Interviewer: A tryptophan in a surface loop marks this site on our target, an ASCH domain-containing protein. The binder is a nanobody.

Target sequence: MSFIDSYFQPLKEDSGRQRLSRSRSPSRREGERTRDRAASRNTMRSARTLTKSDAILPMREPYMQQIVTGEKTYEFRKYCLKQSVKRIWFYSTAPQSSIEYICEILPARTRNPGDLALEEDGLGNKEFNTRHKDWEGYDFAYKILAVYRIEKPIALNDLRDDHGMRSAPRGLVYAPQSLLEFVEWQKQSKLR

Starting nanobody: DVQLVESGGGLVQAGGSLRLSCAASGFNSSDSSGYWGRQAPGKGREWVSGINKDGKYIYYADSVKGRFTISRDNAKNTLYLQMNNLKPEDTALYYCARLDPPPPPKEYWGQGTQVTVSS

Co-folded model of the target and the binder:
């Protein structure tokens, strides 16, 4: 077993379709209804938990650094995130086993007839545009608008203990409301 | 056959310098990103530095910034790591990697070269 396997786990992001339907269970409904009187200013946030604004996706190093440095300007996936998703929280797989980076994104660009080509100034953009055979199934491109580094990375244990995640994200998971309330994005370092 | 061969490791005293090389053969690596990683005995693996195909994008781990410099010579199909002001905690097996950009990425790995920094 090579030490590379501890850093470079297989990227199987599309295998999380079943998990997509389970991972945003609105099990905290009773809290939102009863908290309105004490936190009336928070009623709008409670209503917004039904709108999936944030997705958690797995990422391996050093591929995350391609996004951080700006070499990679789009994130390519085989599945379409809900149109409401504005941010991707990247879960760094073992050995980091934590969320350290959050990216703001645009909704998916596609490559259907009549669609504009991506700017060919980023890693993989030309291959997406030309339907390179190794891009089979990667039909959705999410432009990276901003990259934030979380001041205190959120470890897998904290995700389990405080946010109800039973296992490490292996594919798409929509961020639970408790996680969104835990992290104040405006306090995090904007890298670009 | 594709090979990445590291060289330039050795024993050096703290404060010294080494220059590692990684020669690629069996493919033209000029279109791939180049990376250096390291693993100290009994410790986890760590990515040290990376450089894209035209050198426009470079990253360094926080632990080596200001002391290490990555570079590449595409005409010689070679990746370099200049290591200055070496410290005992830099002691590790240093390995290079070339990673292709397409998903799924092609990954090529060297066997590593030992760097030992004595106090």
């Amino acid at each position: 077993m090579s030490f590379i396997d501890s850093y470079f786990q297989p990227l199987k992001e599309d295998s999380g379709r079943q998990r997509l339907s389970r991972s945003r269970s609105p099990s905290r409904r009773e809290g939102e209804r009863t908290r309105d009187r004490a936190a009336s200013r928070n009623t709008m946030r409670s209503a917004r938990t039904l709108t999936k604004s944030d997705a958690i996706l797995p990422m391996r190093e050093p591929y995350m650094q391609q996004i951080v440095t700006g070499e990679k300007t789009y994130e390519f996936r085989k599945y379409c995130l809900k149109q409401s998703v504005k941010r991707i929280w990247f879960y760094s797989t073992a050995p980091q086993s934590s969320i350290e980076y959050i990216c703001e994104i645009l909704p998916a660009r596609t490559r259907n007839p009549g669609d504009l080509a991506l700017e060919e100034d980023g890693l993989g953009n030309k291959e997406f545009n030309t339907r390179h055979k190794d891009w089979e199934g990667y039909d959705f491109a999410y432009k990276i608008l901003a990259v934030y580094r979380i001041e205190k990375p959120i470890a897998l244990n904290d995700l389990r203990d405080d946010h109800g995640m039973r296992s490490a994200p292996r594919g798409l998971v929509y961020a639970p409301q408790s996680l969104l309330e835990f992290v104040e994005w405006q306090k995090q370092s904007k890298l670009r | 056959d594709v090979q990445l061969v590291e060289s330039g490791g050795g024993l050096v005293q703290a404060g010294g310098s080494l220059r590692l090389s990684c020669a690629a053969s069996g493919f033209n690596s000029s279109d791939s990103s180049g990376y250096w990683g390291r693993q100290a005995p009994g410790k986890g693996r760590e990515w040290v530095s990376g450089i894209n195909k035209d050198g426009k994008y470079i990253y360094y781990a926080d632990s080596v910034k200001g002391r290490f410099t990555i570079s590449r010579d595409n005409a010689k199909n070679t990746l370099y790591l200049q290591m200055n002001n070496l410290k005992p905690e830099d002691t590790a097996l240093y390995y290079c990697a070339r990673l292709d950009p397409p998903p799924p990425p092609k990954e090529y790995w060297g066997q590593g070269t030992q760097v030992t920094v004595s106090s």

How should I read the results?

Designer: The structures, and whether each mutation helps or hurts binding, are computed predictions, unconfirmed by experiment. Each variant is compared with the parent sequence, the best design so far. Numbering runs sequentially along each chain.

Interviewer: What happens with tyrosine 59 to phenylalanine in CDR2 and proline 102 to alanine in CDR3?

Designer: The variant ranks far lower, with no reliable predicted placement. Tyr59 originally rests against target Gln65, while Pro102 only grazes target Trp135. Losing either the hydroxyl or the proline's stiffness could be responsible.

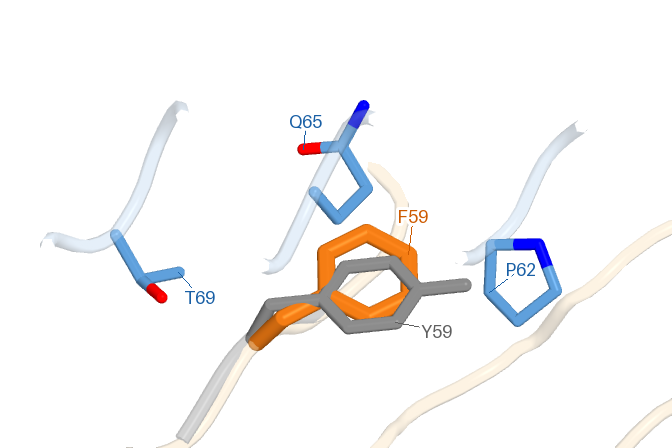
Tyrosine 59 to phenylalanine is overlaid on the parent pose, with the old side chain gray, the new one orange and target Pro62, Gln65 and Thr69 blue. In every panel, a dashed line is a polar contact in that particular model; only those that persist from model to model count as bonds in the text.

Interviewer: And proline 102 to threonine with glutamate 107 to proline, both in CDR3?

Designer: That also ranks far lower and has no convincing pose. Glu107 forms a salt bridge with target Arg60 and a hydrogen bond with target Tyr63. Proline's side chain can make neither, though the mutation at 102 may also contribute.

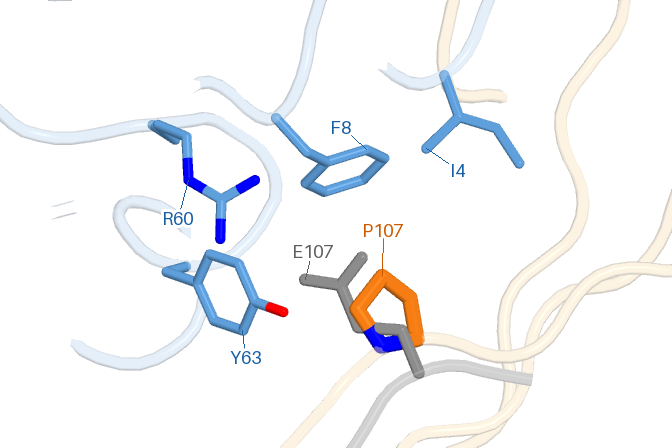
Glutamate 107 to proline is overlaid on the parent pose beside target Arg60 and Tyr63.

Interviewer: What about tyrosine 57 to leucine, proline 101 to methionine and proline 103 to glutamate?

Designer: Together they rank far lower, leaving the placement uncertain. In CDR2, Tyr57 lies across target Thr69, Gly70 and Glu71. In CDR3, Pro101 meets target Leu123, and Pro103 meets target Trp135 and Tyr138. A charge may suit those rings poorly, but no single mutation is isolated.

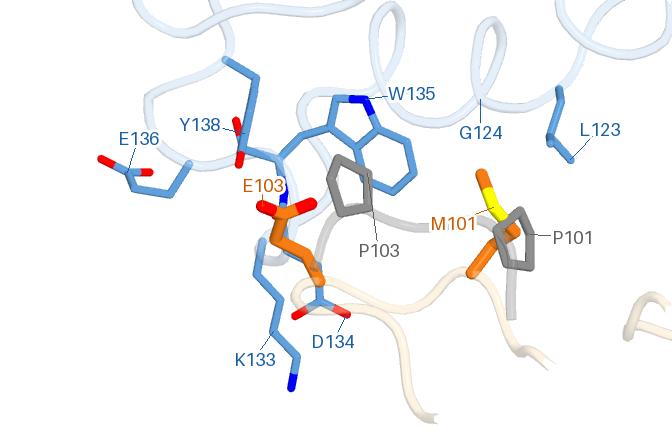
Proline 101 to methionine and proline 103 to glutamate are overlaid on the parent pose near target Leu123, Trp135 and Tyr138.

Interviewer: How do aspartate 100 to glycine, proline 104 to valine and proline 105 to serine fare?

Designer: This variant ranks higher and becomes the parent sequence. Gly100 brushes target Tyr63, whereas aspartate has no steady partner. Val104 still grazes target Asp134, and Ser105 keeps the packing against Tyr63. The pose shifts, costing binder Ser33 its hydrogen bond to target Glu71. These contacts hardly explain the gain; perhaps CDR3 settles more comfortably.

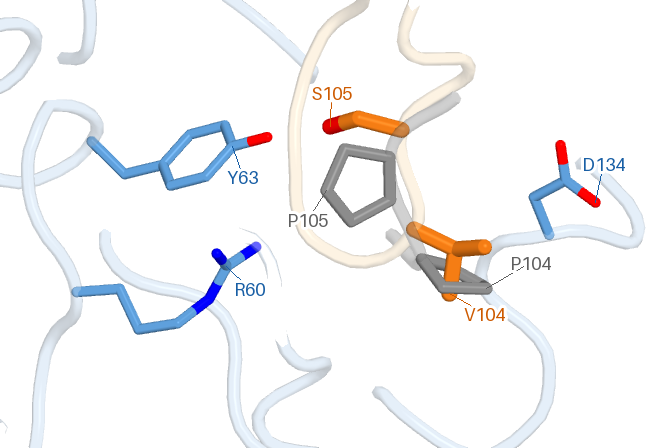
Proline 105 to serine and proline 104 to valine appear with target Arg60, Tyr63 and Asp134.

Interviewer: Staying in CDR3, what of leucine 99 to serine and valine 104 to methionine?

Designer: The pair ranks far lower, without a dependable pose. Leu99 sits against target Pro62 and Tyr63, while Val104 only skims target Asp134. Small, polar serine plausibly gives up useful hydrophobic packing, although methionine may share the blame.

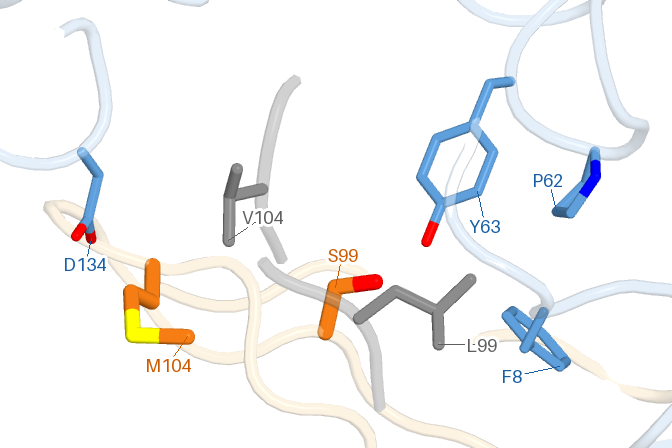
Leucine 99 to serine and valine 104 to methionine are overlaid on the parent pose near target Pro62, Tyr63 and Asp134.

Interviewer: And tyrosine 35 to glutamine, tyrosine 57 to threonine and proline 103 to tryptophan?

Designer: They rank far lower, and no trustworthy complex emerges. Tyr35 in CDR1 presses on target Pro62 and hydrogen-bonds to target Gln66. Its ring and Tyr57's both disappear, while tryptophan may crowd the space beside target Trp135 and Tyr138.

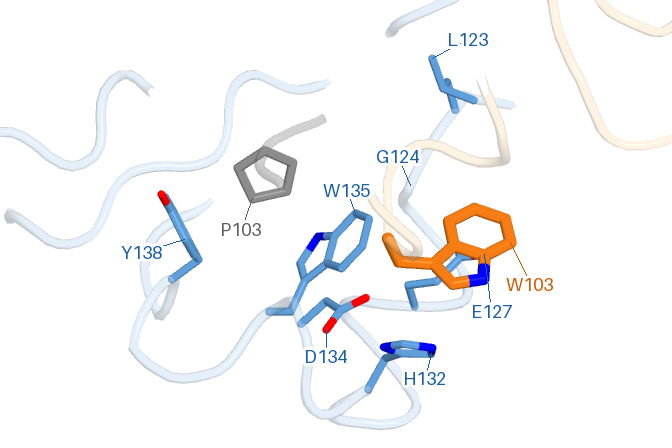
Proline 103 to tryptophan is overlaid on the parent pose among target Leu123, Trp135 and Tyr138.

Interviewer: What does asparagine 52 to serine do alone, in CDR2?

Designer: It ranks higher and is carried forward. Both side chains contact target Glu71, but now binder Ser33 regains its hydrogen bond to that glutamate, and binder Val104 settles against target Asp134. The smaller residue probably leaves Glu71 more room.

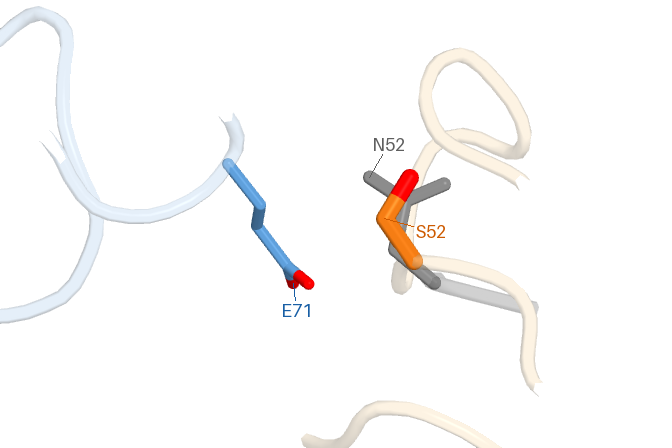
Asparagine 52 to serine is shown beside target Glu71.

Interviewer: How about serine 33 to arginine in CDR1, with glutamate 107 to isoleucine?

Designer: That combination ranks far lower and cannot be placed with confidence. It replaces the side chains that hydrogen-bond to target Glu71 and Tyr63. Arginine complements glutamate in charge but may be too long here, and isoleucine has no polar group to offer.

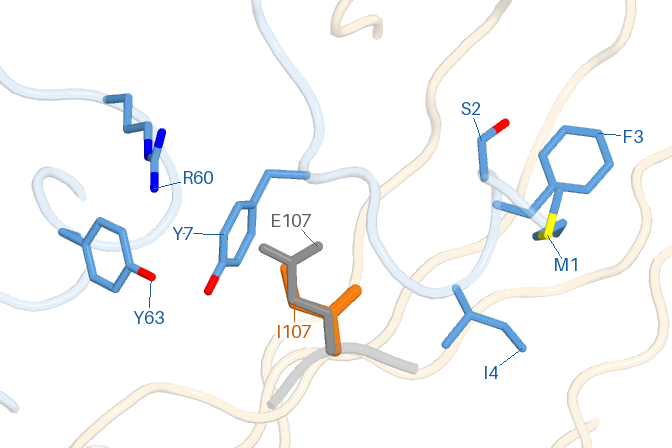
Glutamate 107 to isoleucine appears with target Ile4, Tyr7, Arg60 and Tyr63.

Interviewer: Take tyrosine 57 to arginine, glycine 100 to valine and proline 103 to leucine.

Designer: The result ranks far lower. In a shifted pose, Arg57 keeps tyrosine's packing and adds hydrogen bonds to the target backbone at Thr69 and Gly70. However, Val100 loses glycine's light contact with target Tyr63 and Gln66, and Leu103 keeps target Trp135 but loses Tyr138. The CDR3 losses may outweigh the new bonds.

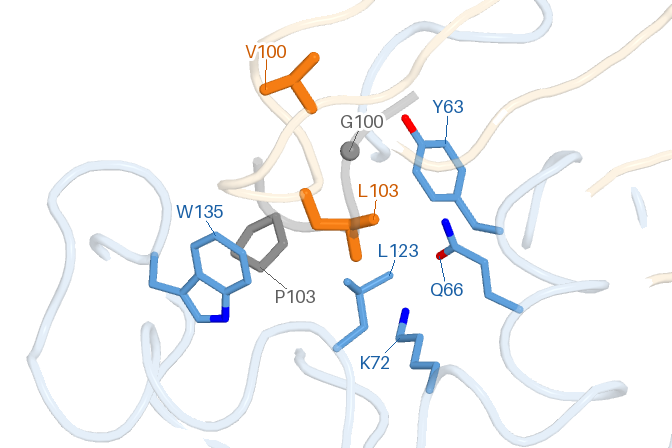
Proline 103 to leucine and glycine 100 to valine appear near target Tyr63, Gln66 and Trp135, with the parent overlaid on the new pose.

Interviewer: And leucine 99 to phenylalanine by itself?

Designer: It ranks lower, so leucine stays. Either residue touches target Pro62 and Tyr63, so the contacts alone don't explain it. A branched side chain may simply fit better than a larger, flat ring.

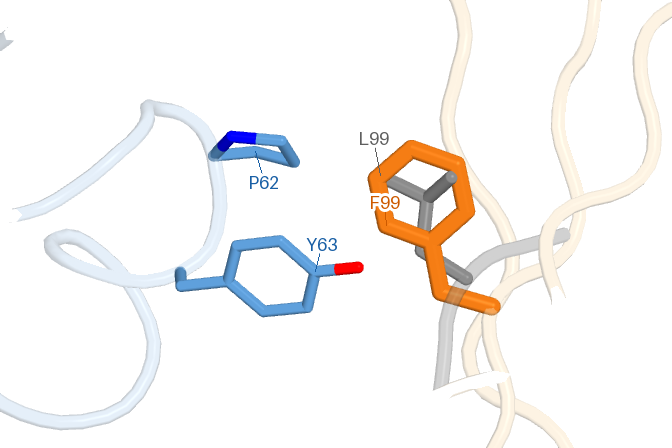
Leucine 99 to phenylalanine appears beside target Pro62 and Tyr63, with the parent overlaid on the new pose.

Interviewer: What comes of serine 32 to tyrosine in CDR1 and proline 101 to isoleucine?

Designer: This pair ranks higher, and both enter the parent sequence. Position 32 has no steady target contact either way. Ile101 trades target Leu123 for Trp135, a suitable hydrophobic partner. As the pose shifts, binder Trp47 reaches target Gln65 and binder Tyr59 reaches target Thr69. Against that, binder Tyr35 loses its hydrogen bond and binder Asp62 approaches the like-charged target Glu100. Neither mutation can be credited alone.

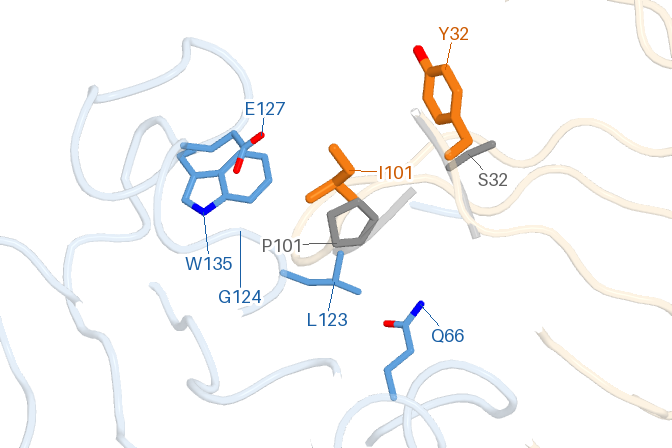
Proline 101 to isoleucine and serine 32 to tyrosine are shown with target Gln66, Leu123 and Trp135.

Interviewer: What about proline 103 to glutamate with serine 105 to methionine?

Designer: They rank far lower. Glu103 contacts target Tyr138, adding a backbone hydrogen bond, but loses Trp135. Position 105 swaps a glancing contact with target Ile4 for one with Asp134. The nanobody shifts, gaining framework contacts with target Phe8 but breaking a salt bridge between binder Asp62 and target Arg149, apparently a poor trade.

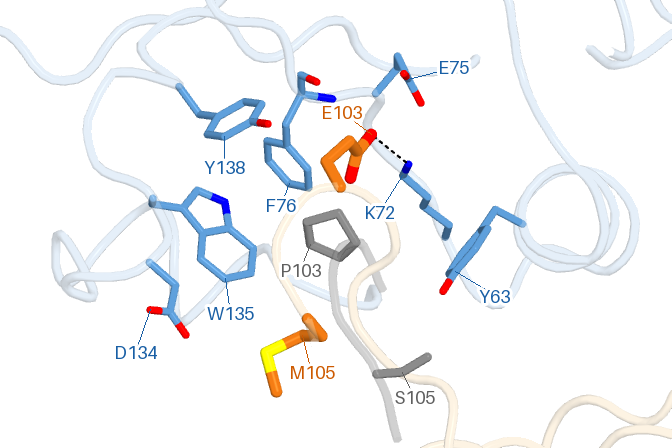
Proline 103 to glutamate and serine 105 to methionine appear with target Asp134, Trp135 and Tyr138.

Interviewer: And serine 52 to tyrosine with proline 102 to valine?

Designer: This variant ranks far lower, with no credible pose. Tyrosine may be too bulky where Ser52 meets target Glu71. Valine also removes the rigid ring of Pro102, which by now lies against target Tyr63.

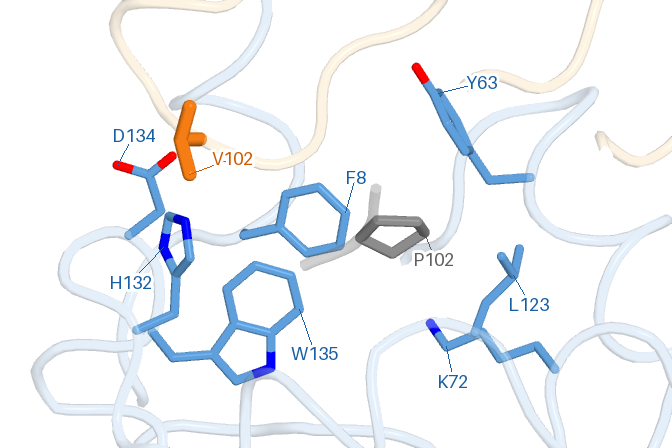
Proline 102 to valine is overlaid on the parent pose near target Tyr63, Lys72 and Trp135.

Interviewer: How does tyrosine 57 to serine do alongside serine 105 to phenylalanine?

Designer: It ranks far lower. Phe105 gains packing against target Arg60 and Tyr63, and Ser57 hydrogen-bonds to the backbone of target Thr69. But tyrosine's broad contact is gone, and the shifted pose separates binder Trp47, Tyr59 and Val104 from target Gln65, Thr69 and Tyr138, respectively. The gains seem not to compensate.

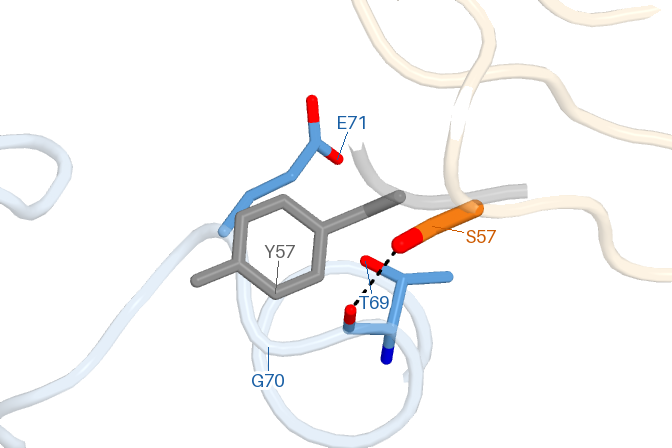
Tyrosine 57 to serine is shown with target Thr69, Gly70 and Glu71.

Interviewer: What of serine 52 to threonine and tyrosine 57 to phenylalanine?

Designer: Though conservative, these mutations rank far lower. The pose moves, and Thr52 adds contact with target Thr69, while Phe57 keeps Thr69 but loses Gly70 and Glu71. The tyrosine hydroxyl may help seat the ring, or threonine's extra methyl may displace it.

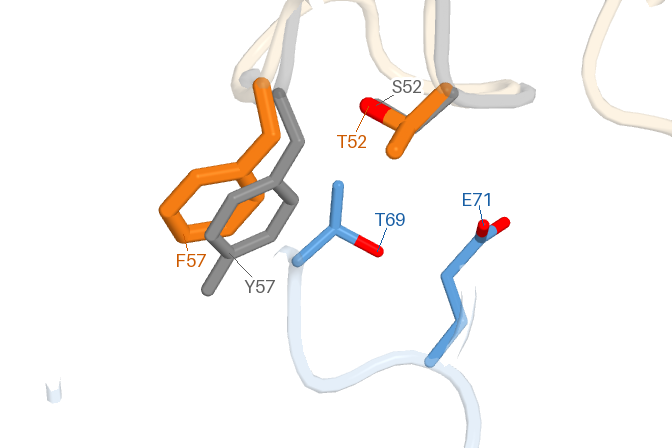
Tyrosine 57 to phenylalanine and serine 52 to threonine appear near target Thr69 and Glu71, with the parent overlaid on the new pose.

Interviewer: And tyrosine 35 to phenylalanine with tyrosine 108 to isoleucine?

Designer: That variant ranks higher and becomes the parent sequence. Phe35 still meets target Pro62, and the hydroxyl, already parted from target Gln66, may be dispensable. Position 108 in CDR3 has no steady contact before or after. The pose shifts, bringing framework Arg45 and Trp109 onto target Phe3 and Ile4. Binder Trp47 leaves target Pro62, and binder Asp62 moves away from target Glu100, possibly easing repulsion. Either mutation could drive this.

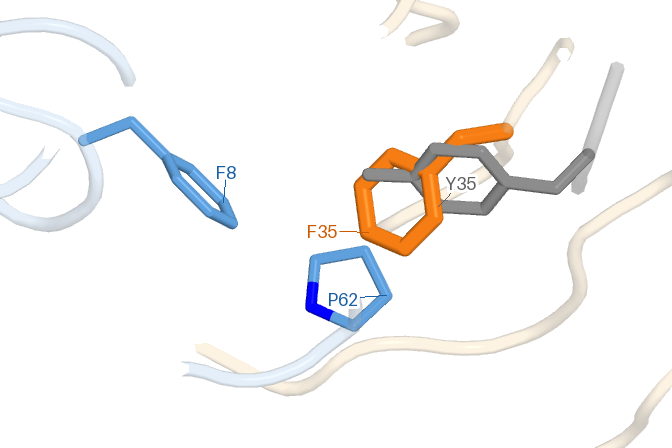
Tyrosine 35 to phenylalanine is shown with target Phe8 and Pro62.

Interviewer: What does tyrosine 57 to glutamate do alone?

Designer: It ranks far lower. Glu57 retains target Thr69 but loses Gly70 and Glu71, and the pose shifts, undoing contacts that include binder Tyr59 with Thr69. Losing the ring and placing a negative charge near target Glu71 probably both hurt.

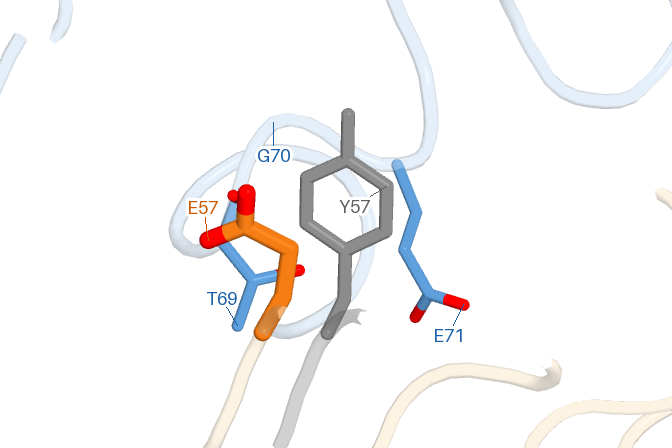
Tyrosine 57 to glutamate appears beside target Thr69, Gly70 and Glu71.

Interviewer: Which design is best overall?

Designer: The one carrying Tyr32, Phe35, Ser52, Gly100, Ile101, Val104, Ser105 and Ile108. It ranks far higher than the start, with a confidently predicted interface.

Its sequence is: DVQLVESGGGLVQAGGSLRLSCAASGFNSSDYSGFWGRQAPGKGREWVSGISKDGKYIYYADSVKGRFTISRDNAKNTLYLQMNNLKPEDTALYYCARLGIPPVSKEIWGQGTQVTVSS

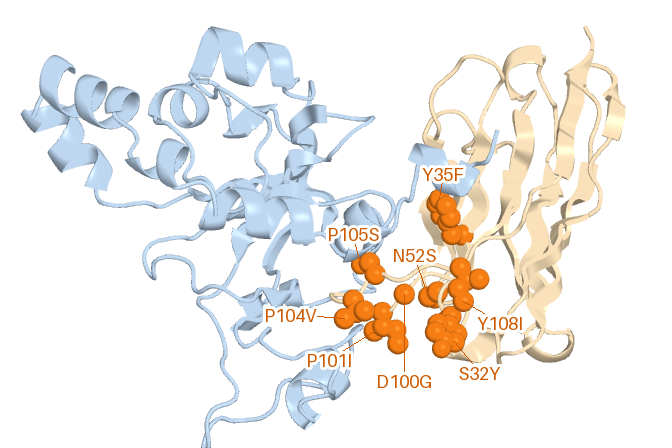
The whole final complex shows the target in pale blue, the binder in pale orange and the mutated side chains as orange spheres.

Interviewer: So what does this target want from a binder?

Designer: The predictions favor tyrosine at binder position 57, spanning target Thr69 to Glu71, with small serines at 33 and 52 beside that glutamate. Around target Pro62 and Tyr63, they favor leucine at 99, an aromatic ring at 35, and glutamate at 107 reaching target Arg60. Target Trp135 suits the nonpolar Ile101, Pro103 and Val104 of CDR3, while framework Arg45 and Trp109 cover the target's N-terminal helix.

Single mutations argue against glutamate at 57 and phenylalanine at 99, and for serine over asparagine at 52. Less directly, combined mutations suggest avoiding bulk at 52, any replacement of Tyr57, Pro102 or Pro103, and loss of the charge at 107.